Client: The target is a prevent-host-death family protein from Actinomycetes: MNNGSVTATATFSTFLRSPSSVIEMLDEGGDVVLLRRDGEPLRLSKAREAEQEVDTLQALAQLIAASLDDEVCDRLAARLGEPFPWIGLLPPQRQREFVAEFLRTARACASVRRFDRLTSMLHAWKATAEAYADPHLTPDGSDLDYLDTEESADDPRTTS

The starting design is a 63-residue minibinder: MSKFEQAIEQVKRQFRESGYMSRAGLEFWASRFERALSMPKLSKKTRKELYKLYKRIKKLLAQ

Co-folded model of the target and the binder:
């Protein structure tokens, strides 16, 4: 089976009509994605397997966090660019701020087994990096002086 | 869409999607909004929305 790691799929209505068939899919192939007509897909997993996966991720995160000192943090900044290549779009000071916040947030999330805050932090920092990388956005806003002069020639107020 | 309206929408999107903005992001947008608010060619509607977001950003930075 060349797709043994591929998650099986069923509709939510199939699950309601024939729960045994979906449970059998879980037993054979691991997780099942339930497709809904009006919502995000749901993922069914066996509870023990899902808990074991979370426990493993938590242990790895805690091991990494417990090993951190200033020298390790500097090395991790370069490695964090592998999963998060947009870090390089930030100025060096902001890169260091990101790494510190990431490591602090990861430790906190691991301690309570909840990673929602880390996901939000990553999304917010990626948006910050995109703003810094936009050639039309200087941090001090000096581009507004130049562009406003050019836009004024087109009478930008006619539609508002 | 004007450059001011694009900036407003970009900040609104960040708040909508995560409810969170990095301190670096807050500082970046605060500086830009402060400069934009000093410019004479903003429409009344755009100035009002921009000021509302600026005040929210400054409040978050004070925390």

Where does it sit?

Consultant: Against a helical stretch of the target, Ser120 to Tyr132, and the following loop from Leu137 onward, with Arg94 nearby. Mutations are always in the binder, and residues numbered above 63 are the target's. The structures and binding changes all come from predictions, not measurements.

Client: True or false: methionine in place of Ala24, serine in place of Glu27 and histidine in place of Arg32 would favor predicted binding.

Consultant: False; they strongly disfavor it, and no reliable pose emerges. Ala24 fits against Arg94 and Trp125, Glu27 forms a salt bridge with Arg94, and Arg32 pairs with Asp143. Giving up both charge pairs is a plausible cause. We keep the starting design.

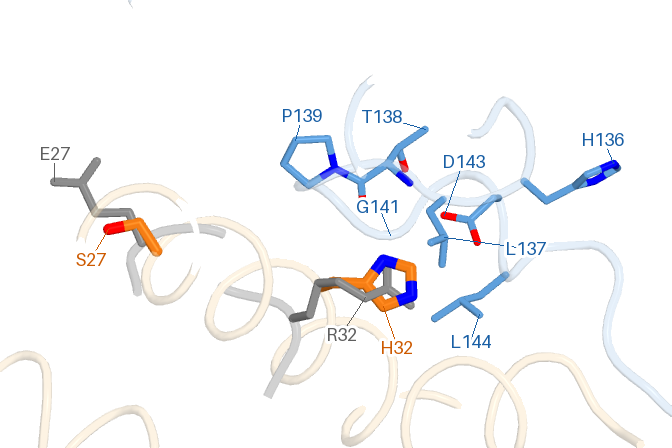
Histidine in place of Arg32 and serine in place of Glu27, with target Leu137, Thr138 and Asp143; old side chains are gray, new ones orange and target residues blue. Dashes in these pictures mark polar contacts in a single prediction; some don't hold up in repeat predictions, and the text doesn't count them.

Client: Do tyrosine in place of Phe4, asparagine in place of Ser18 and histidine in place of Tyr20 leave predicted binding unchanged?

Consultant: No, it goes up. Position 4 still rests on Leu144, and position 18 moves from Ser120 to His123. His20 takes over Ser120, giving up tyrosine's hydrogen bond to Glu101. These contacts don't clearly explain the gain, but this becomes the current lead.

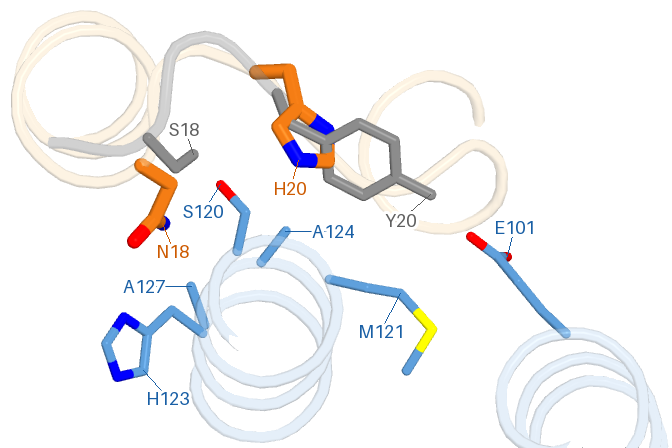
Histidine in place of Tyr20 and asparagine in place of Ser18, with target Glu101, Ser120 and His123.

Client: Characterise the effect of arginine in place of Lys3, leucine in place of Gln10 and serine in place of Gly25.

Consultant: Very unfavorable: predicted binding suffers, with no dependable pose. The original residues only graze the target, so lost contacts explain little. Gly25 lies by Thr128 and may lack room for a side chain.

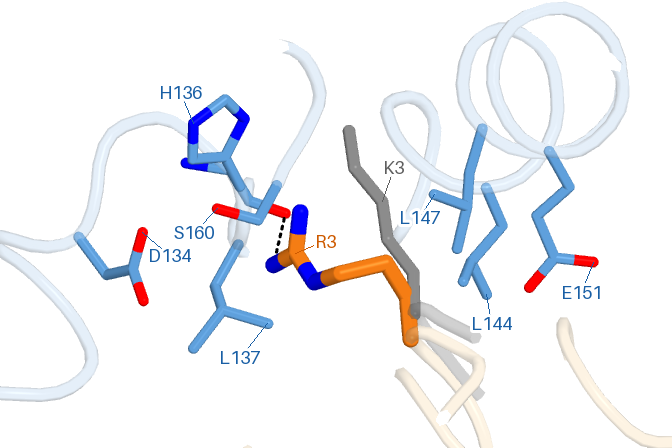
Arginine in place of Lys3, with target Asp134, His136 and Leu144.

Client: How would you describe the impact of arginine in place of Glu27, valine in place of Arg32 and glutamate in place of Leu42?

Consultant: Strongly negative in the prediction, and the binder shifts. Arg27 finds Glu97 but puts a positive charge beside Arg94. Val32 can make neither arginine's salt bridge to Asp143 nor its hydrogen bond to the Thr138 backbone. Position 42 makes no lasting contact either way.

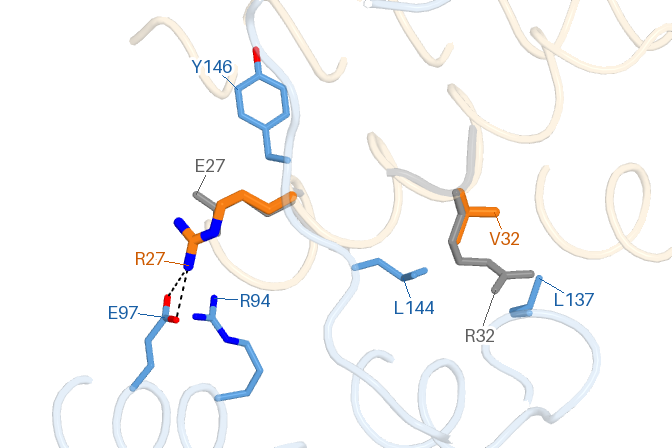
Valine in place of Arg32 and arginine in place of Glu27, with target Arg94, Glu97 and Leu137, the old binder overlaid on the new pose.

Client: Do valine in place of Tyr4, aspartate in place of Glu27 and isoleucine in place of Phe28 strengthen the binder's hold?

Consultant: No, predicted binding gets weaker. Val4 keeps Leu144 and Asp27 keeps the salt bridge. Phe28 covers Ala131, Tyr132, Leu137 and Pro139, whereas Ile28 meets only Tyr132. Isoleucine branches close to the backbone, which may suit this hydrophobic patch poorly.

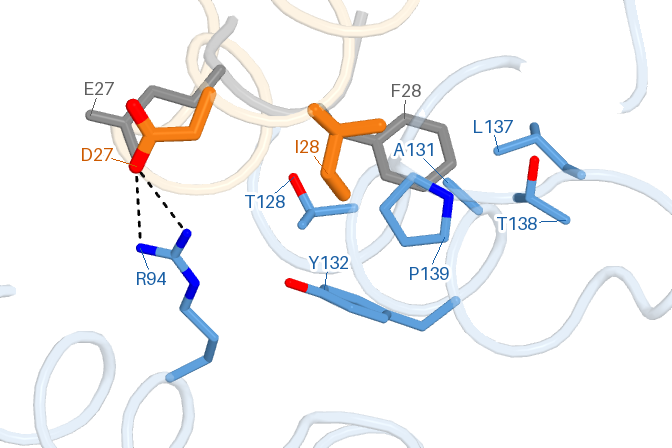
Isoleucine in place of Phe28 and aspartate in place of Glu27, with target Arg94, Tyr132 and Pro139.

Client: True or false: histidine in place of Phe28, isoleucine in place of Arg35 and arginine in place of Lys41 should improve on the current lead.

Consultant: False; predicted binding falls sharply and the pose is uncertain. Histidine is polar for the patch Phe28 occupies, and isoleucine cannot reproduce Arg35's salt bridge to Asp145 or hydrogen bond to the Asp140 backbone. Either could matter; Lys41 is peripheral.

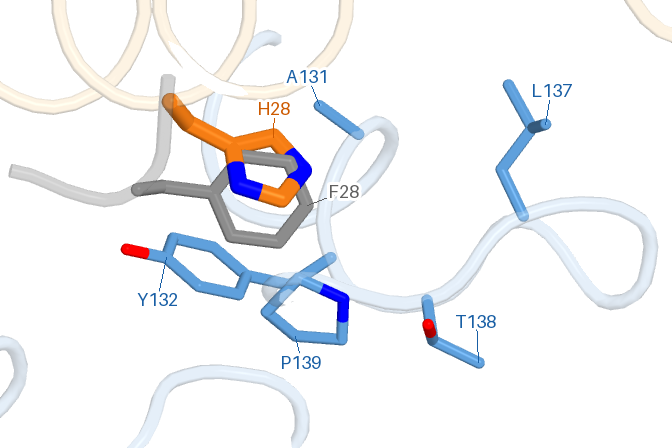
Histidine in place of Phe28, with target Tyr132, Leu137 and Pro139.

Client: Is predicted binding unchanged with lysine in place of Ala24, proline in place of Phe28 and methionine in place of Arg32?

Consultant: No, it drops steeply, leaving no trustworthy pose. Lysine brings positive charge to a position touching Arg94, proline probably distorts the binder's second helix, and methionine has no charge to offer Asp143.

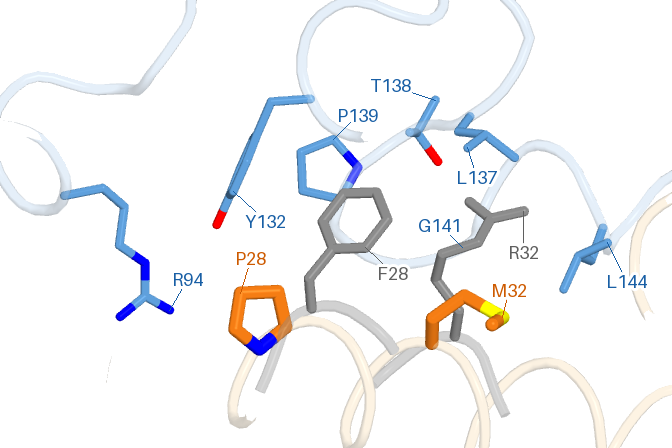
Methionine in place of Arg32 and proline in place of Phe28, overlaid on the earlier pose, with target Tyr132, Leu137 and Pro139.

Client: Characterise the effect of isoleucine in place of Tyr4, tyrosine in place of Asn18 and threonine in place of Arg32.

Consultant: Highly unfavorable for predicted binding, with a shifted pose. Tyr18 still meets His123, but Ile4 loses Leu144 and Thr32 only brushes the loop. Threonine seems too short, as well as uncharged, to do arginine's job.

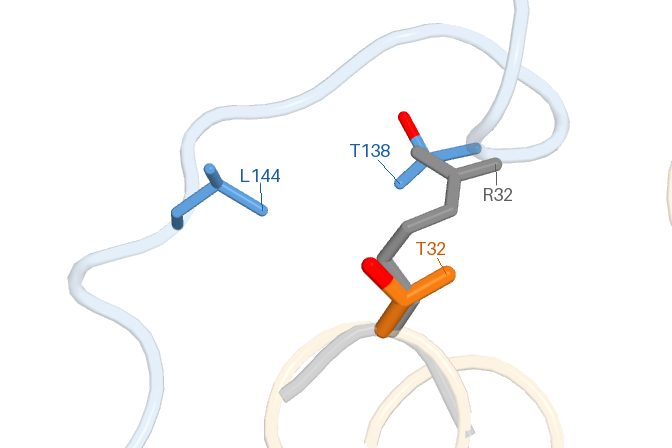
Threonine in place of Arg32, with target Thr138 and Leu144, the old binder overlaid on the new pose.

Client: What impact do you expect from proline in place of Met1, asparagine in place of Ser2 and alanine in place of Ser31?

Consultant: Positive, most likely, and this becomes the current lead. Positions 1 and 2 make no lasting contact, position 31 still skims Pro139 and Asp140, and Met39 gains contact with Asp145. Alanine may steady the helix, but the contacts leave the improvement largely unexplained.

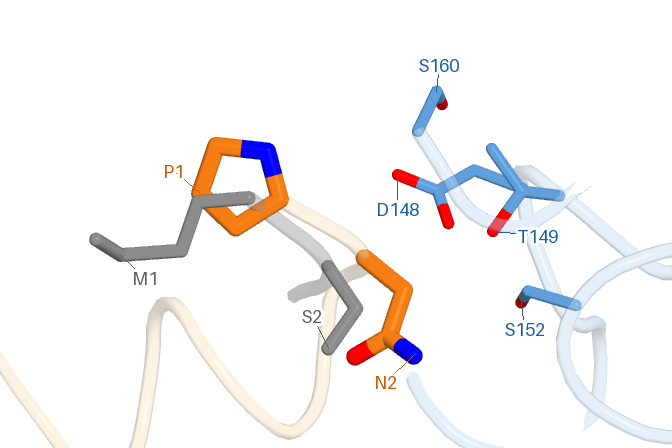
Asparagine in place of Ser2 and proline in place of Met1, with target Asp148, Thr149 and Ser152.

Client: Do aspartate in place of Gln10, glycine in place of Ala36 and arginine in place of Lys59 tighten the hold?

Consultant: No, it is predicted to weaken. Position 10 loses its light touch on Asp134 and Leu137, and Arg35 loses a salt bridge to Asp140. Aspartate may be repelled by Asp134, and glycine may loosen the helix. Position 59 stays off the interface.

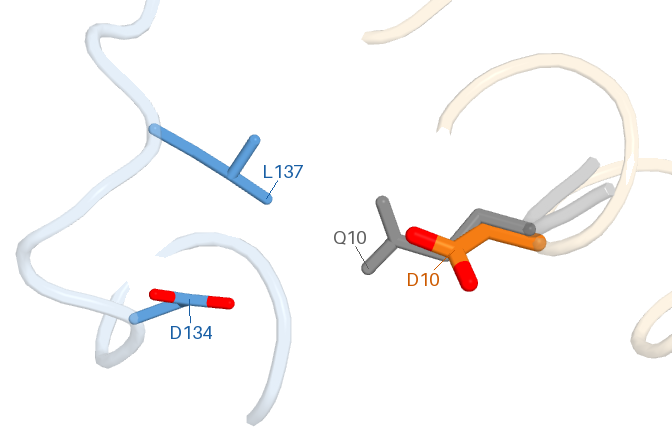
Aspartate in place of Gln10, with target Asp134 and Leu137.

Client: True or false: lysine in place of Glu5, asparagine in place of Ala31 and glycine in place of Arg35 would favor predicted binding.

Consultant: False; they disfavor it heavily, and the pose moves. Asn31 gains a hydrogen bond to the Pro139 backbone, but Gly35 forfeits salt bridges to Asp140 and Asp145 and packing against Gly141 and Ser142, probably the greater loss. Position 5 has no regular partner.

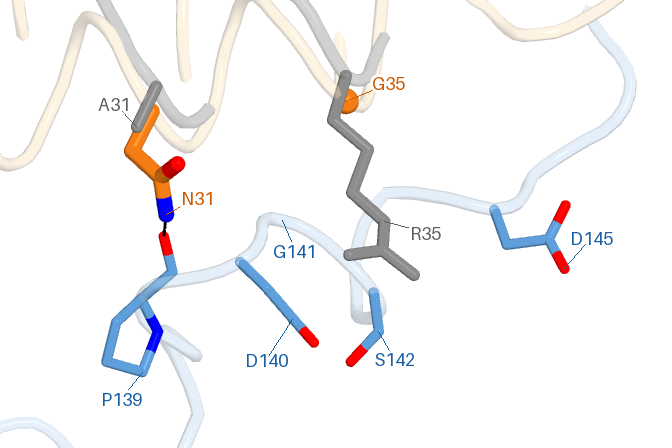
Glycine in place of Arg35 and asparagine in place of Ala31, with target Pro139, Asp140 and Asp145.

Client: Do glutamine in place of Glu5, leucine in place of Phe28 and lysine in place of Ser38 leave predicted binding unchanged?

Consultant: No, it rises, making this the current lead. Leu28 keeps Tyr132 and Pro139 while releasing Ala131 and Leu137, and Ala36 settles against Leu144. Leucine may simply fit better. The other two mutations make no lasting contact, though their added net positive charge could suit the acidic loop.

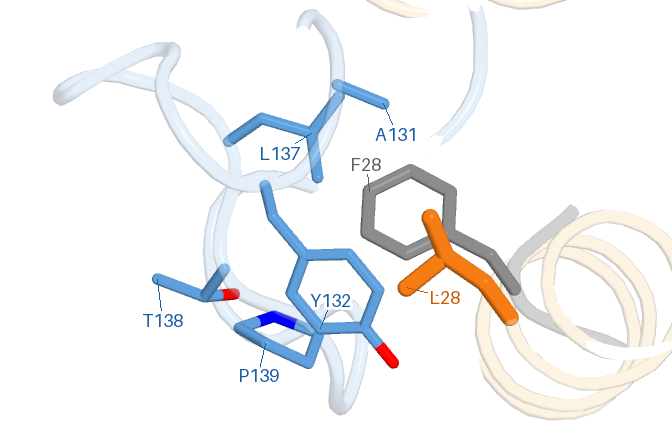
Leucine in place of Phe28, with target Tyr132, Leu137 and Pro139.

Client: Characterise the effect of phenylalanine in place of Gln14, phenylalanine in place of His20 and glutamine in place of Glu27.

Consultant: Very unfavorable: predicted binding suffers badly. Phe14 keeps Ala127 and Phe20 keeps Ser120 and Ala124, but Asn18 loses His123. Gln27 reduces the Arg94 salt bridge to a hydrogen bond and packing, so the missing charge is one suspect.

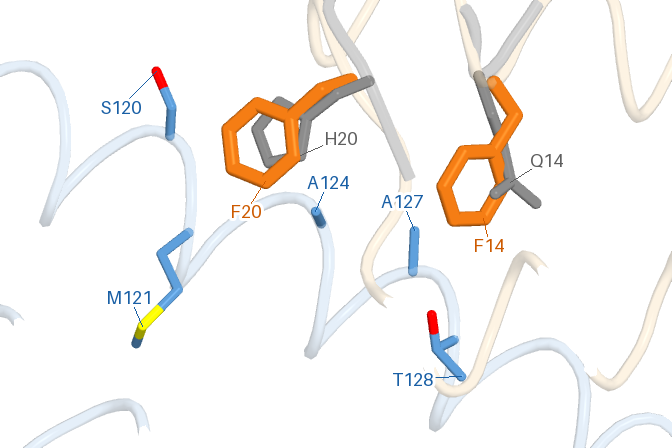
Phenylalanine in place of both His20 and Gln14, with target Ser120, Ala124 and Ala127.

Client: How would you describe the impact of lysine in place of Tyr4, alanine in place of Leu28 and glutamate in place of Lys45?

Consultant: Severely negative, with no convincing predicted pose. In the current lead, Tyr4 hydrogen-bonds to the backbone of Leu144 and Tyr146, and Lys45 rests on Thr159. Those contacts are at risk, and alanine is probably too small to span Tyr132 and Pro139.

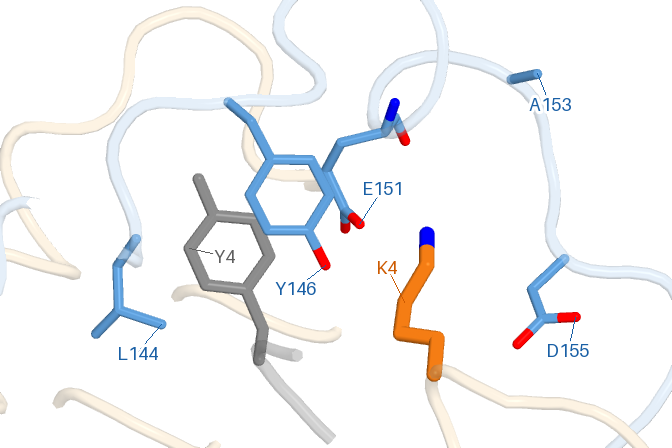
Lysine in place of Tyr4, overlaid on the earlier pose, with target Leu144, Tyr146 and Glu151.

Client: Do phenylalanine in place of Asn18, tyrosine in place of Leu28 and phenylalanine in place of Met39 strengthen binding?

Consultant: No, predicted binding gets much weaker. Phe18 keeps His123, Tyr28 adds packing and a backbone hydrogen bond at Ala131, and Phe39 trades Asp145 for Tyr146 and Leu147. The contacts don't account for the drop.

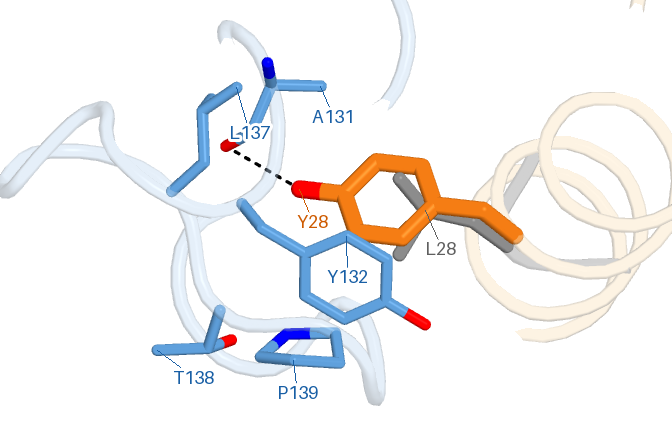
Tyrosine in place of Leu28, with target Ala131, Tyr132 and Pro139.

Client: True or false: arginine in place of Lys3, isoleucine in place of Tyr4 and glutamine in place of Ser43 would favor predicted binding.

Consultant: False; it stays about the same, so the current lead stands. Arg3 gains salt bridges to Asp134 and Asp143. Ile4 keeps Leu144 but loses tyrosine's hydrogen bonds, and Gln43 loses serine's bonds to Glu151. Gains and losses may cancel.

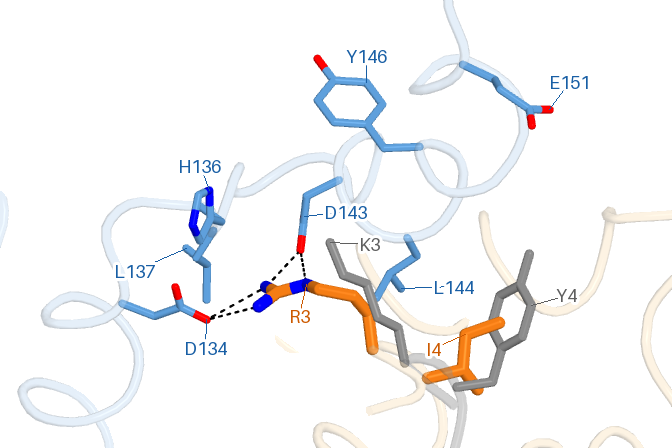
Arginine in place of Lys3 and isoleucine in place of Tyr4, with target Asp134, Asp143 and Leu144.

Client: Which design is best overall?

Consultant: The one that introduces Leu28. It carries Pro1, Asn2, Tyr4, Gln5, Asn18, His20, Leu28, Ala31 and Lys38, has a confidently modelled interface, and is predicted to bind far better than the start: PNKYQQAIEQVKRQFRENGHMSRAGLELWAARFERALKMPKLSKKTRKELYKLYKRIKKLLAQ

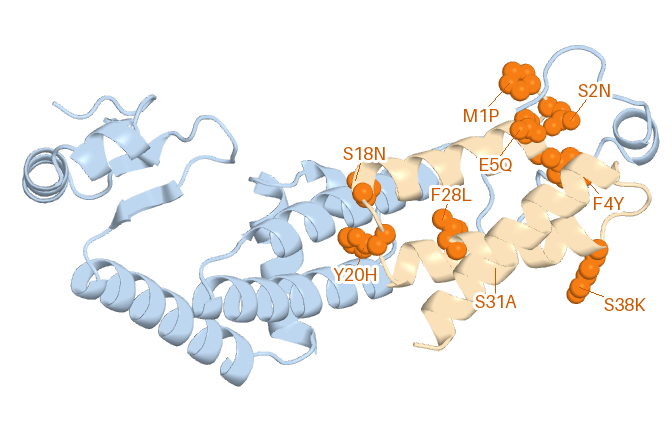
The final complex, with the target pale blue, the binder pale orange and side chains differing from the start as orange spheres.

Client: What does this target want from a binder?

Consultant: Mutations come in threes, so each position's role is an inference. The predictions favor long, positive arginines at binder positions 32 and 35, facing the target's Asp140, Asp143 and Asp145, and glutamate at 27, facing Arg94. Every design replacing one of these fares worse.

They also favor a hydrophobic side chain at 28 against Tyr132 and Pro139, leucine in the best design, and small residues at 24, 25 and 31. Tyrosine at 4 packs and hydrogen-bonds around Leu144, though isoleucine can be tolerated, while Asn18 and His20 suit the surface around Ser120 and His123.

They argue against positive charge beside Arg94, aromatic rings at 18, and introducing glycine or proline into the binder's second helix. Extra contacts alone do not ensure better predicted binding.